# Editing a two-helix minibinder against an Rrf2 family regulator

A tryptophan carried on a loop is the most distinctive residue of this binding site, which also takes in several helices and the first residues of the chain. The target is an Rrf2 family transcriptional regulator from Coriobacteriia.

Target sequence: MKITRRTDYAIHLIADLAEQPDACLGLRLLADSHGVTYAFARTVQQGLLKSGIIQASRGINGGIKLAKSLESITLLEVFEAAQNPLDEAFGTKDFPWCKCNDDSCMSEGLWASVRQSMHDSLIKTTMKDLLKRRG

The starting design was a 78-residue minibinder that met the target with two helices.

Starting sequence: HSESEEESKENLRNVLRYLIRLVQRQMRRLIRRMRRVKKKMKEGNSEELQKELQALKLAMRKMMELYQDLVEMLKEVS

Modelled complex:
Amino acid sequence: MKITRRTDYAIHLIADLAEQPDACLGLRLLADSHGVTYAFARTVQQGLLKSGIIQASRGINGGIKLAKSLESITLLEVFEAAQNPLDEAFGTKDFPWCKCNDDSCMSEGLWASVRQSMHDSLIKTTMKDLLKRRG
Amino acid sequence: HSESEEESKENLRNVLRYLIRLVQRQMRRLIRRMRRVKKKMKEGNSEELQKELQALKLAMRKMMELYQDLVEMLKEVS
């Protein structure tokens, strides 16, 4: 199992933006505050923009902000936006995920059930559930 | 910003703890299915039951590897 540097930074970036949801924040300042290069931060930003998790504003006070609330951002979306898909993140690409290349009905049914259960959990778990502080 | 770095680590720990619980739930489901298959095999063994048990053992082995990896990652973030 591997949570990549891109996924780790994406989680951090979303948390920073959620602290100031109405402000457009500069990527260079956000990258500096987390100790990552601007070039690396730009790469993560592009994935989050393509996925619709963040939006960019142009102009003199331009920057980035969340495009939707933490309740609407799933953990699965964050993994996919960071190019860390479920099969690779969990190291399950070697699983016989429900591919009809195998004649074993029991294996197909098993892997379909496991994948569906994990997928259903990940689409129901939001960044609000995970980024909440416990007082 | 050492406080911000600790908040970032806590967020990552929360993600890892969630993933650990998710994998543990899958392992419990696999154990229950293996028990049902083994019981059926005592009542009348078949090639289908043998294939199902073998698939469940492989799935369980992989889930155990995921669990171990997640626990090690959580320790590294701690």
């Amino acid at each position: 199992m591997k949570i990549t540097r891109r996924t780790d930074y994406a989680i951090h970036l979303i948390a920073d933006l959620a602290e100031q949801p109405d402000a457009c924040l500069g990527l260079r300042l956000l990258a500096d505050s987390h100790g990552v290069t601007y070039a690396f931060a730009r790469t993560v930003q592009q994935g989050l923009l393509k996925s619709g998790i963040i939006q960019a504003s142009r102009g003199i006070n331009g920057g980035i902000k969340l495009a939707k609330s933490l309740e609407s951002i799933t953990l699965l979306e964050v993994f996919e936006a960071a190019q860390n898909p479920l099969d690779e993140a969990f190291g399950t690409k070697d699983f016989p995920w429900c591919k009809c290349n195998d004649d074993s009905c029991m294996s197909e049914g098993l892997w379909a059930s496991v994948r569906q259960s994990m997928h259903d959990s990940l689409i129901k778990t939001t960044m609000k559930d995970l980024l909440k502080r416990r007082g | 910003h050492s406080e911000s770095e600790e908040e970032s680590k806590e967020n990552l720990r929360n993600v890892l703890r969630y993933l650990i619980r998710l994998v543990q739930r899958q392992m419990r489901r696999l154990i229950r299915r293996m028990r049902r298959v083994k019981k059926k095999m005592k009542e009348g063994n078949s090639e289908e039951l043998q294939k199902e048990l073998q698939a469940l053992k492989l799935a369980m082995r992989k889930m155990m590897e995921l669990y171990q990896d997640l626990v090690e990652m959580l320790k590294e973030v701690s």

All structures and binding outcomes described here are computed predictions, and none was measured in an experiment. Each variant was made from the best design up to that point, the current lead, and compared with it.

## L66M

With L66M, the binder was predicted to rank above the starting design. On binder helix 2, the leucine had rested against target M1 and F90, and methionine kept the same partners. Its longer, unbranched side chain may have settled between them more comfortably, though the contacts alone did not explain the gain. This variant became the current lead.

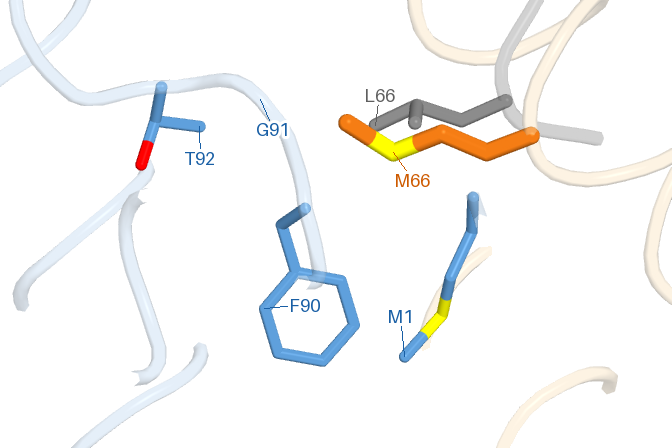
L66M is shown with the old side chain in gray, the new one in orange, and target M1, F90, G91 and T92 in blue. The close-ups each come from a single predicted structure, whose polar contacts are dashed; the text follows the consensus of the predictions, so the two can differ.

## L12M+N14R

Bearing L12M+N14R, the binder was predicted to bind more strongly. Both positions lay on helix 1. Where leucine had only grazed target D8, methionine lay against D8 and I11. Arginine retained the asparagine's hydrogen bond to the backbone of target L130 and stretched along L130, L131 and K132. Either longer side chain could have helped, so neither could be credited alone. Both edits were carried forward.

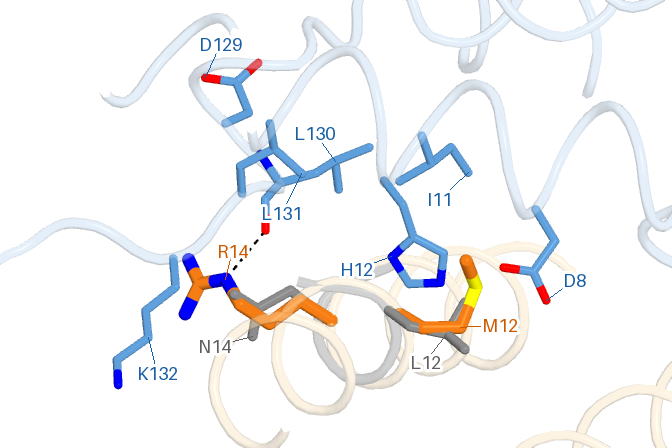
L12M+N14R is shown with target D8, I11, H12 and D129 through K132.

## E52M

E52M rendered the binder less potent in predicted binding than the current lead. Glutamate and methionine at this helix 2 position both touched target M106, so the hydrophobic replacement found no new partner. Elsewhere, binder V15 lost target L75 and binder M63 lost target M118. Those distant losses suggested a shift in how the binder sat, but the local contacts offered no explanation. E52 was retained.

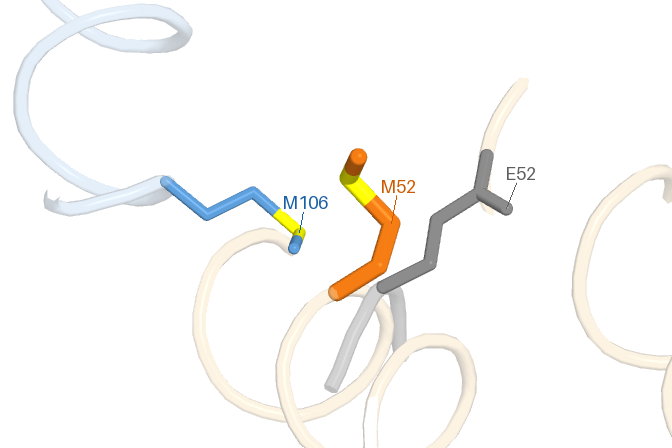
E52M is shown beside target M106.

## L58E

For the L58E variant, the computed strength of binding shrank. The leucine on helix 2 had leaned against the target's loop tryptophan, W97, whereas glutamate made no lasting contact. Packing also disappeared between binder M66 and target M118, and between binder D69 and target M1. A carboxylate prefers water to the face of an aromatic ring, which probably made it a poor substitute. The edit was dropped.

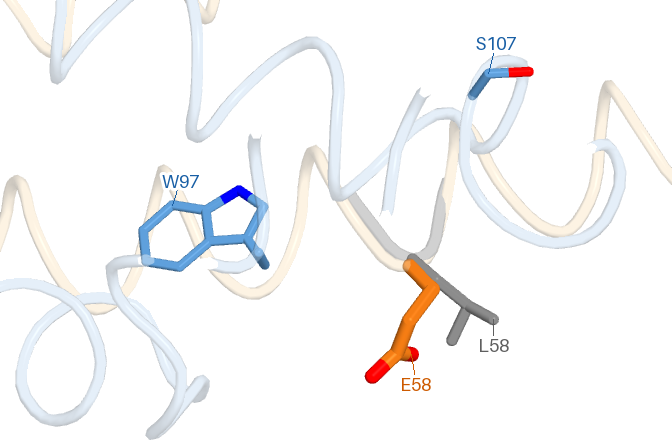
L58E is shown with target W97 and S107.

## A59V

A59V yielded a binder expected to grip the target far more firmly. Alanine on helix 2 had reached only target L110, but valine touched W97, L110 and W111. Its extra methyl groups apparently filled a hydrophobic recess between the loop and the neighboring helix.

The surroundings also adjusted. Binder M66 gained target W111 as binder K62 and M63 lost it, while binder Y18 gained target L122 and binder L22 left target S121. The variant became the current lead.

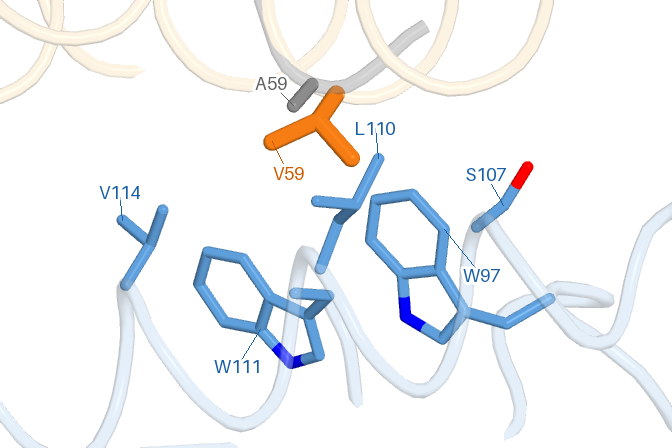
A59V is shown among target W97, S107, L110, W111 and V114.

## D69S

With D69S, the binder ranked alongside the current lead in predicted binding. The aspartate on helix 2 had hydrogen-bonded to the backbone of target M1 and lain against M1 and K2. Serine preserved only the hydrogen bond, and some contacts elsewhere lapsed, including the backbone bond between binder M66 and target M1. The charge and extra packing therefore seemed dispensable. With nothing gained, D69 stayed.

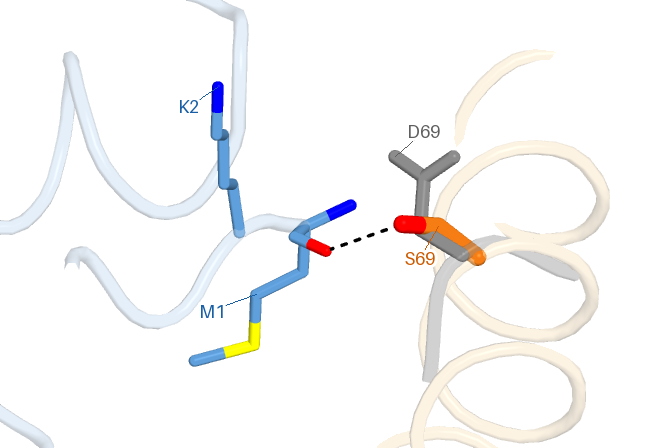
D69S is shown beside target M1 and K2.

## Y18N+D69H

Bearing Y18N+D69H, the binder was predicted to bind far less strongly. The tyrosine on helix 1 had nestled among target L75, L122, T125 and L130, with hydrogen bonds to T125 and the backbone of S121. Asparagine kept only the contact with L130. On helix 2, histidine touched target K2 but gave up M1.

Removing the tyrosine's ring and hydroxyl was the likelier cause, since position 69 had tolerated serine. Serine had kept a hydrogen bond that histidine lost, however, so the effects could not be separated. Neither edit was kept.

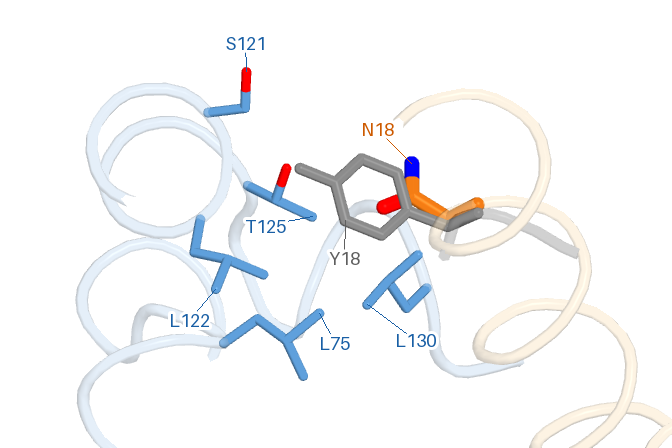
Y18N is shown with target L75, S121, L122, T125 and L130.

## K62Y

K62Y made the modelled binder less potent at binding the target. From helix 2, lysine had run along target T92, F95 and W97 and hydrogen-bonded to the backbone of G91. Tyrosine bonded to the backbones of target F90, G91 and T92 and touched G91, F95 and W111. It did not contact W97, however, and binder V59 also traded that tryptophan for target F95. The added hydrogen bonds may not have repaid the lost packing. K62 remained.

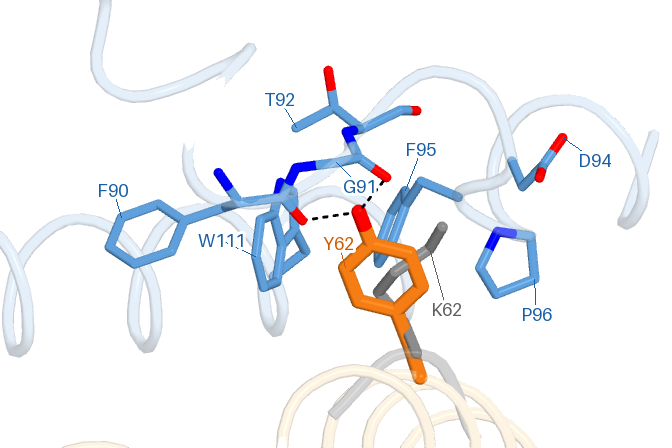
K62Y is shown with target F90, G91, T92, F95 and W111.

## R14K

For the R14K variant, the predicted strength of binding held steady. Arginine on helix 1 had hydrogen-bonded to the backbones of target D129 and L130. Lysine bonded to the backbone of target K132 instead and still lay against L130, while binder N11 lost its own bond to K132. One arrangement of backbone bonds seemed to serve as well as the other. The current lead kept R14.

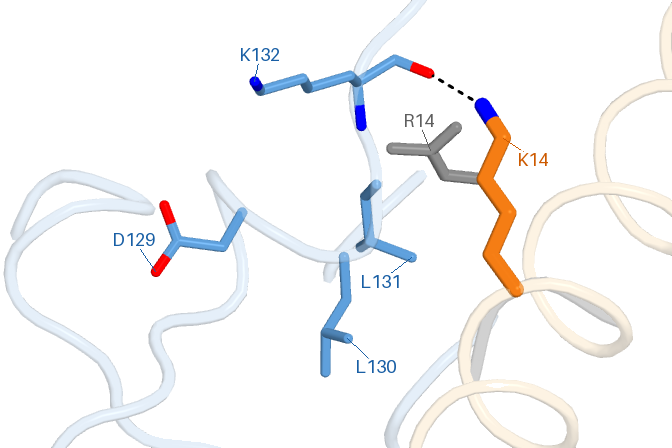
R14K is shown with target D129, L130, L131 and K132.

## R14N+M63L

R14N+M63L yielded a binder computed to grip about as firmly as the current lead. The restored asparagine on helix 1 kept only the hydrogen bond to the backbone of target L130. On helix 2, leucine maintained the methionine's contact with target V114 but no longer met M118. Unless opposing effects cancelled, neither longer side chain was essential. The pair was not adopted.

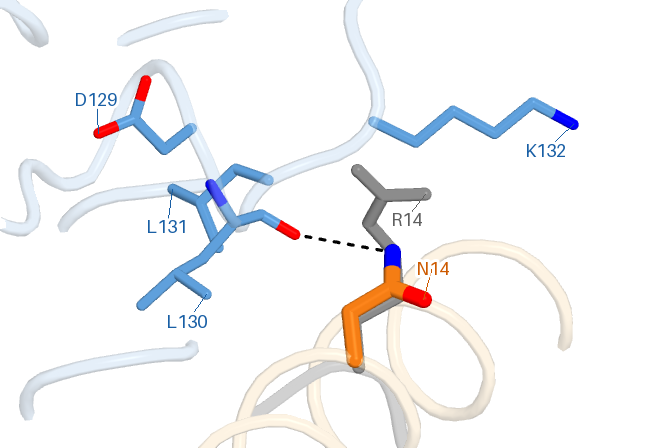
R14N is shown beside target D129 through K132.

## M12L

With M12L, the binder's predicted affinity stood level with that of the current lead. This reversal on helix 1 preserved contact with target D8 and exchanged I11 for I3. Each half of L12M+N14R had now been undone without clear cost, although in a changed background and, for position 14, alongside another edit. The source of that earlier gain remained unresolved, and M12 stayed.

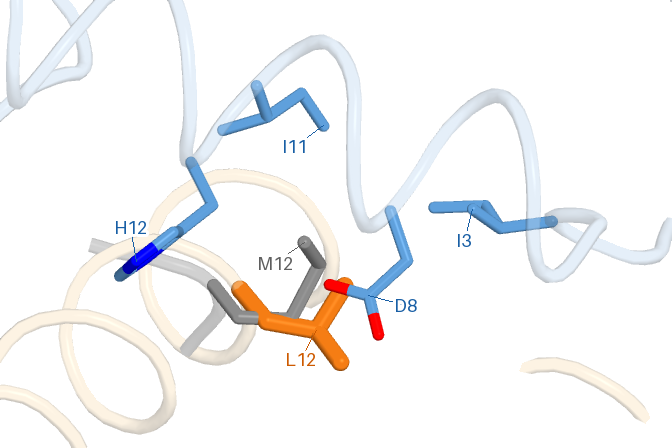
M12L is shown with target I3, D8, I11 and H12.

## K62N

Bearing K62N, the binder was expected to bind less strongly. The shorter side chain on helix 2 still touched target F95 but lost T92, W97 and the hydrogen bond to G91. Tyrosine and asparagine had thus both forfeited W97, suggesting that lysine's long, slender chain suited this loop by lying along its rings while offering a polar tip to its backbone. The edit was discarded.

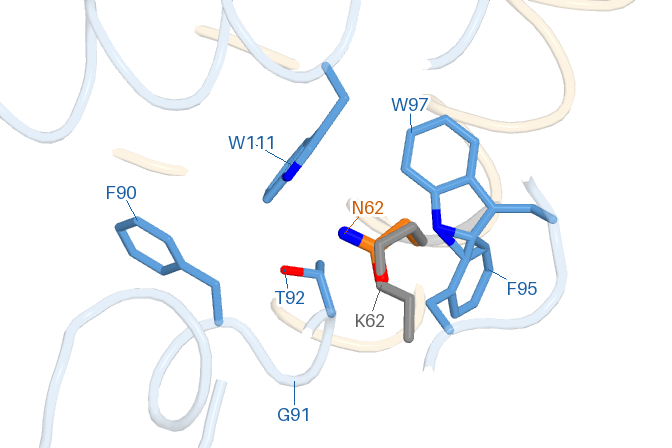
K62N is shown with target F90, G91, T92, F95, W97 and W111.

## L16Y

L16Y left the binder about equally potent in modelled binding. Leucine and tyrosine on helix 1 both rested against target I3, and the larger ring acquired no further partner. The position apparently had room for extra bulk but nothing with which to reward it. L16 was retained.

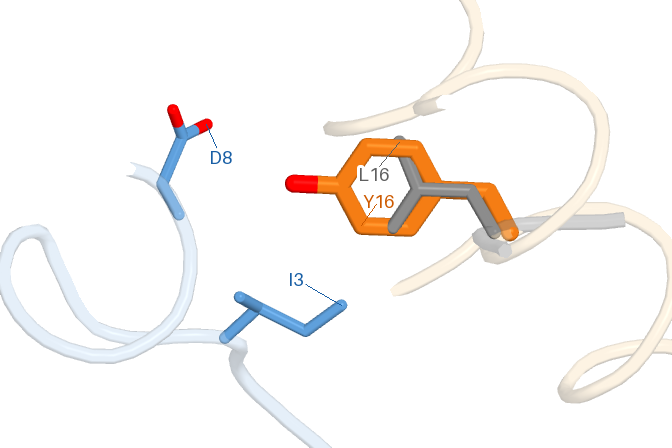
L16Y is shown beside target I3 and D8.

## M12T

For the M12T variant, the computed strength of binding persisted. Threonine on helix 1 replaced the methionine's packing against target D8 and I11 with hydrogen bonds to D8 and H12. Nearby, binder R14 lost its bonds to the target backbone. Since leucine, methionine and threonine fared alike, position 12 probably faced a mixed surface that accepted either polar or nonpolar partners. The current lead was unchanged.

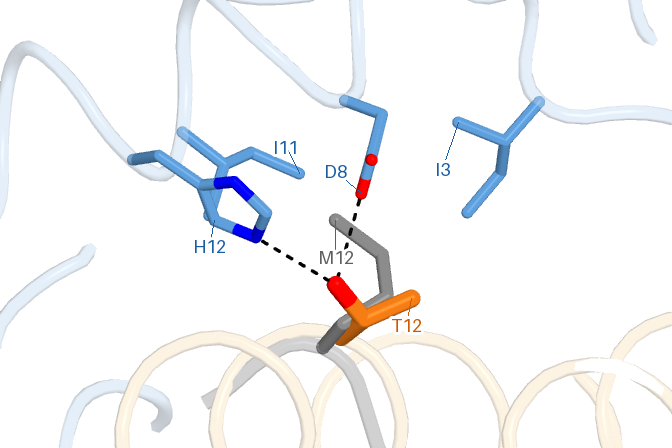
M12T is shown among target I3, D8, I11 and H12.

## L19Y

L19Y yielded a binder predicted to grip far less firmly. Leucine on helix 1 had sat against target M1 and I3, whereas tyrosine left both for F90 and L122. Contacts shifted along the helix: although some formed, binder M12 lost target I11, and binder N11 and R14 lost hydrogen bonds to target K132 and D129, respectively. The ring was probably too large to fit without displacing its neighbors, in contrast to the same edit at position 16. L19 stayed.

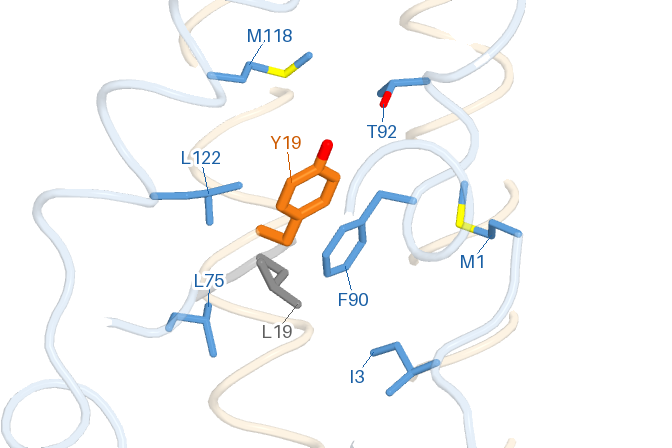
L19Y is shown with target M1, I3, L75, F90, M118 and L122.

## M63S

With M63S, the binder was predicted to rank below the current lead. Methionine on helix 2 had covered target V114 and M118, while serine merely brushed W111. Binder V59 also lost target W97, though it gained S107. Leucine had been tolerated here alongside R14N, so the position seemed to need hydrophobic bulk more than methionine itself. The edit was not kept.

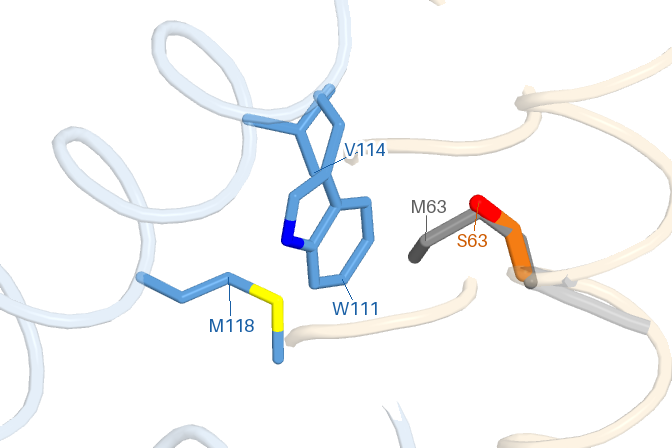
M63S is shown with target W111, V114 and M118.

## L12M+N14R+A59V+L66M

The best design overall carried L12M+N14R+A59V+L66M. It ranked far above the starting design in predicted binding, and its interface was modelled with confidence.

Final sequence: HSESEEESKENMRRVLRYLIRLVQRQMRRLIRRMRRVKKKMKEGNSEELQKELQALKLVMRKMMEMYQDLVEMLKEVS

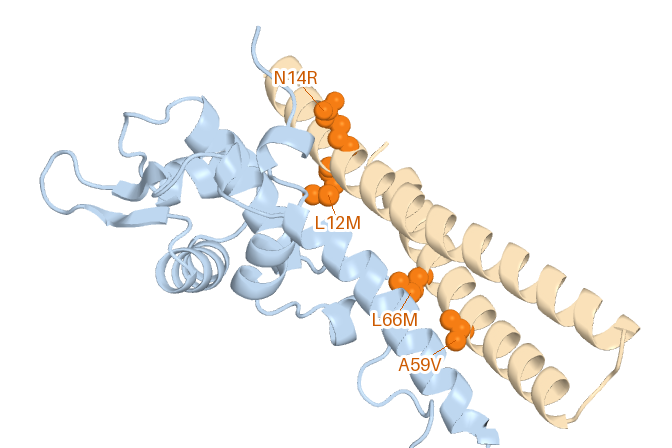
The whole final complex is shown with the target in pale blue, the binder in pale orange, and the side chains changed by L12M+N14R+A59V+L66M as orange spheres.

## What the target wants from a binder

On binder helix 1, the predictions favored tyrosine at position 18, with its ring among the target's leucines and its hydroxyl near S121 and T125, and leucine at 19 against target M1 and I3. On helix 2, they favored leucine at 58 and valine at 59 around target W97, with the valine also reaching L110 and W111. They further favored lysine at 62 along the loop, a sizeable hydrophobic residue at 63 over target V114, and methionine at 66 beside target M1 and F90. Binder positions 12, 14, 16 and 69 each tolerated at least one alternative.

The choices to avoid, by these predictions, were a negative charge at binder position 58, a bulky ring at 19, a small polar residue at 63, tyrosine or asparagine at 62, methionine at 52 and, most likely, removal of the tyrosine at 18. The largest predicted gain came from a small increase in hydrophobic volume beside the target's tryptophans.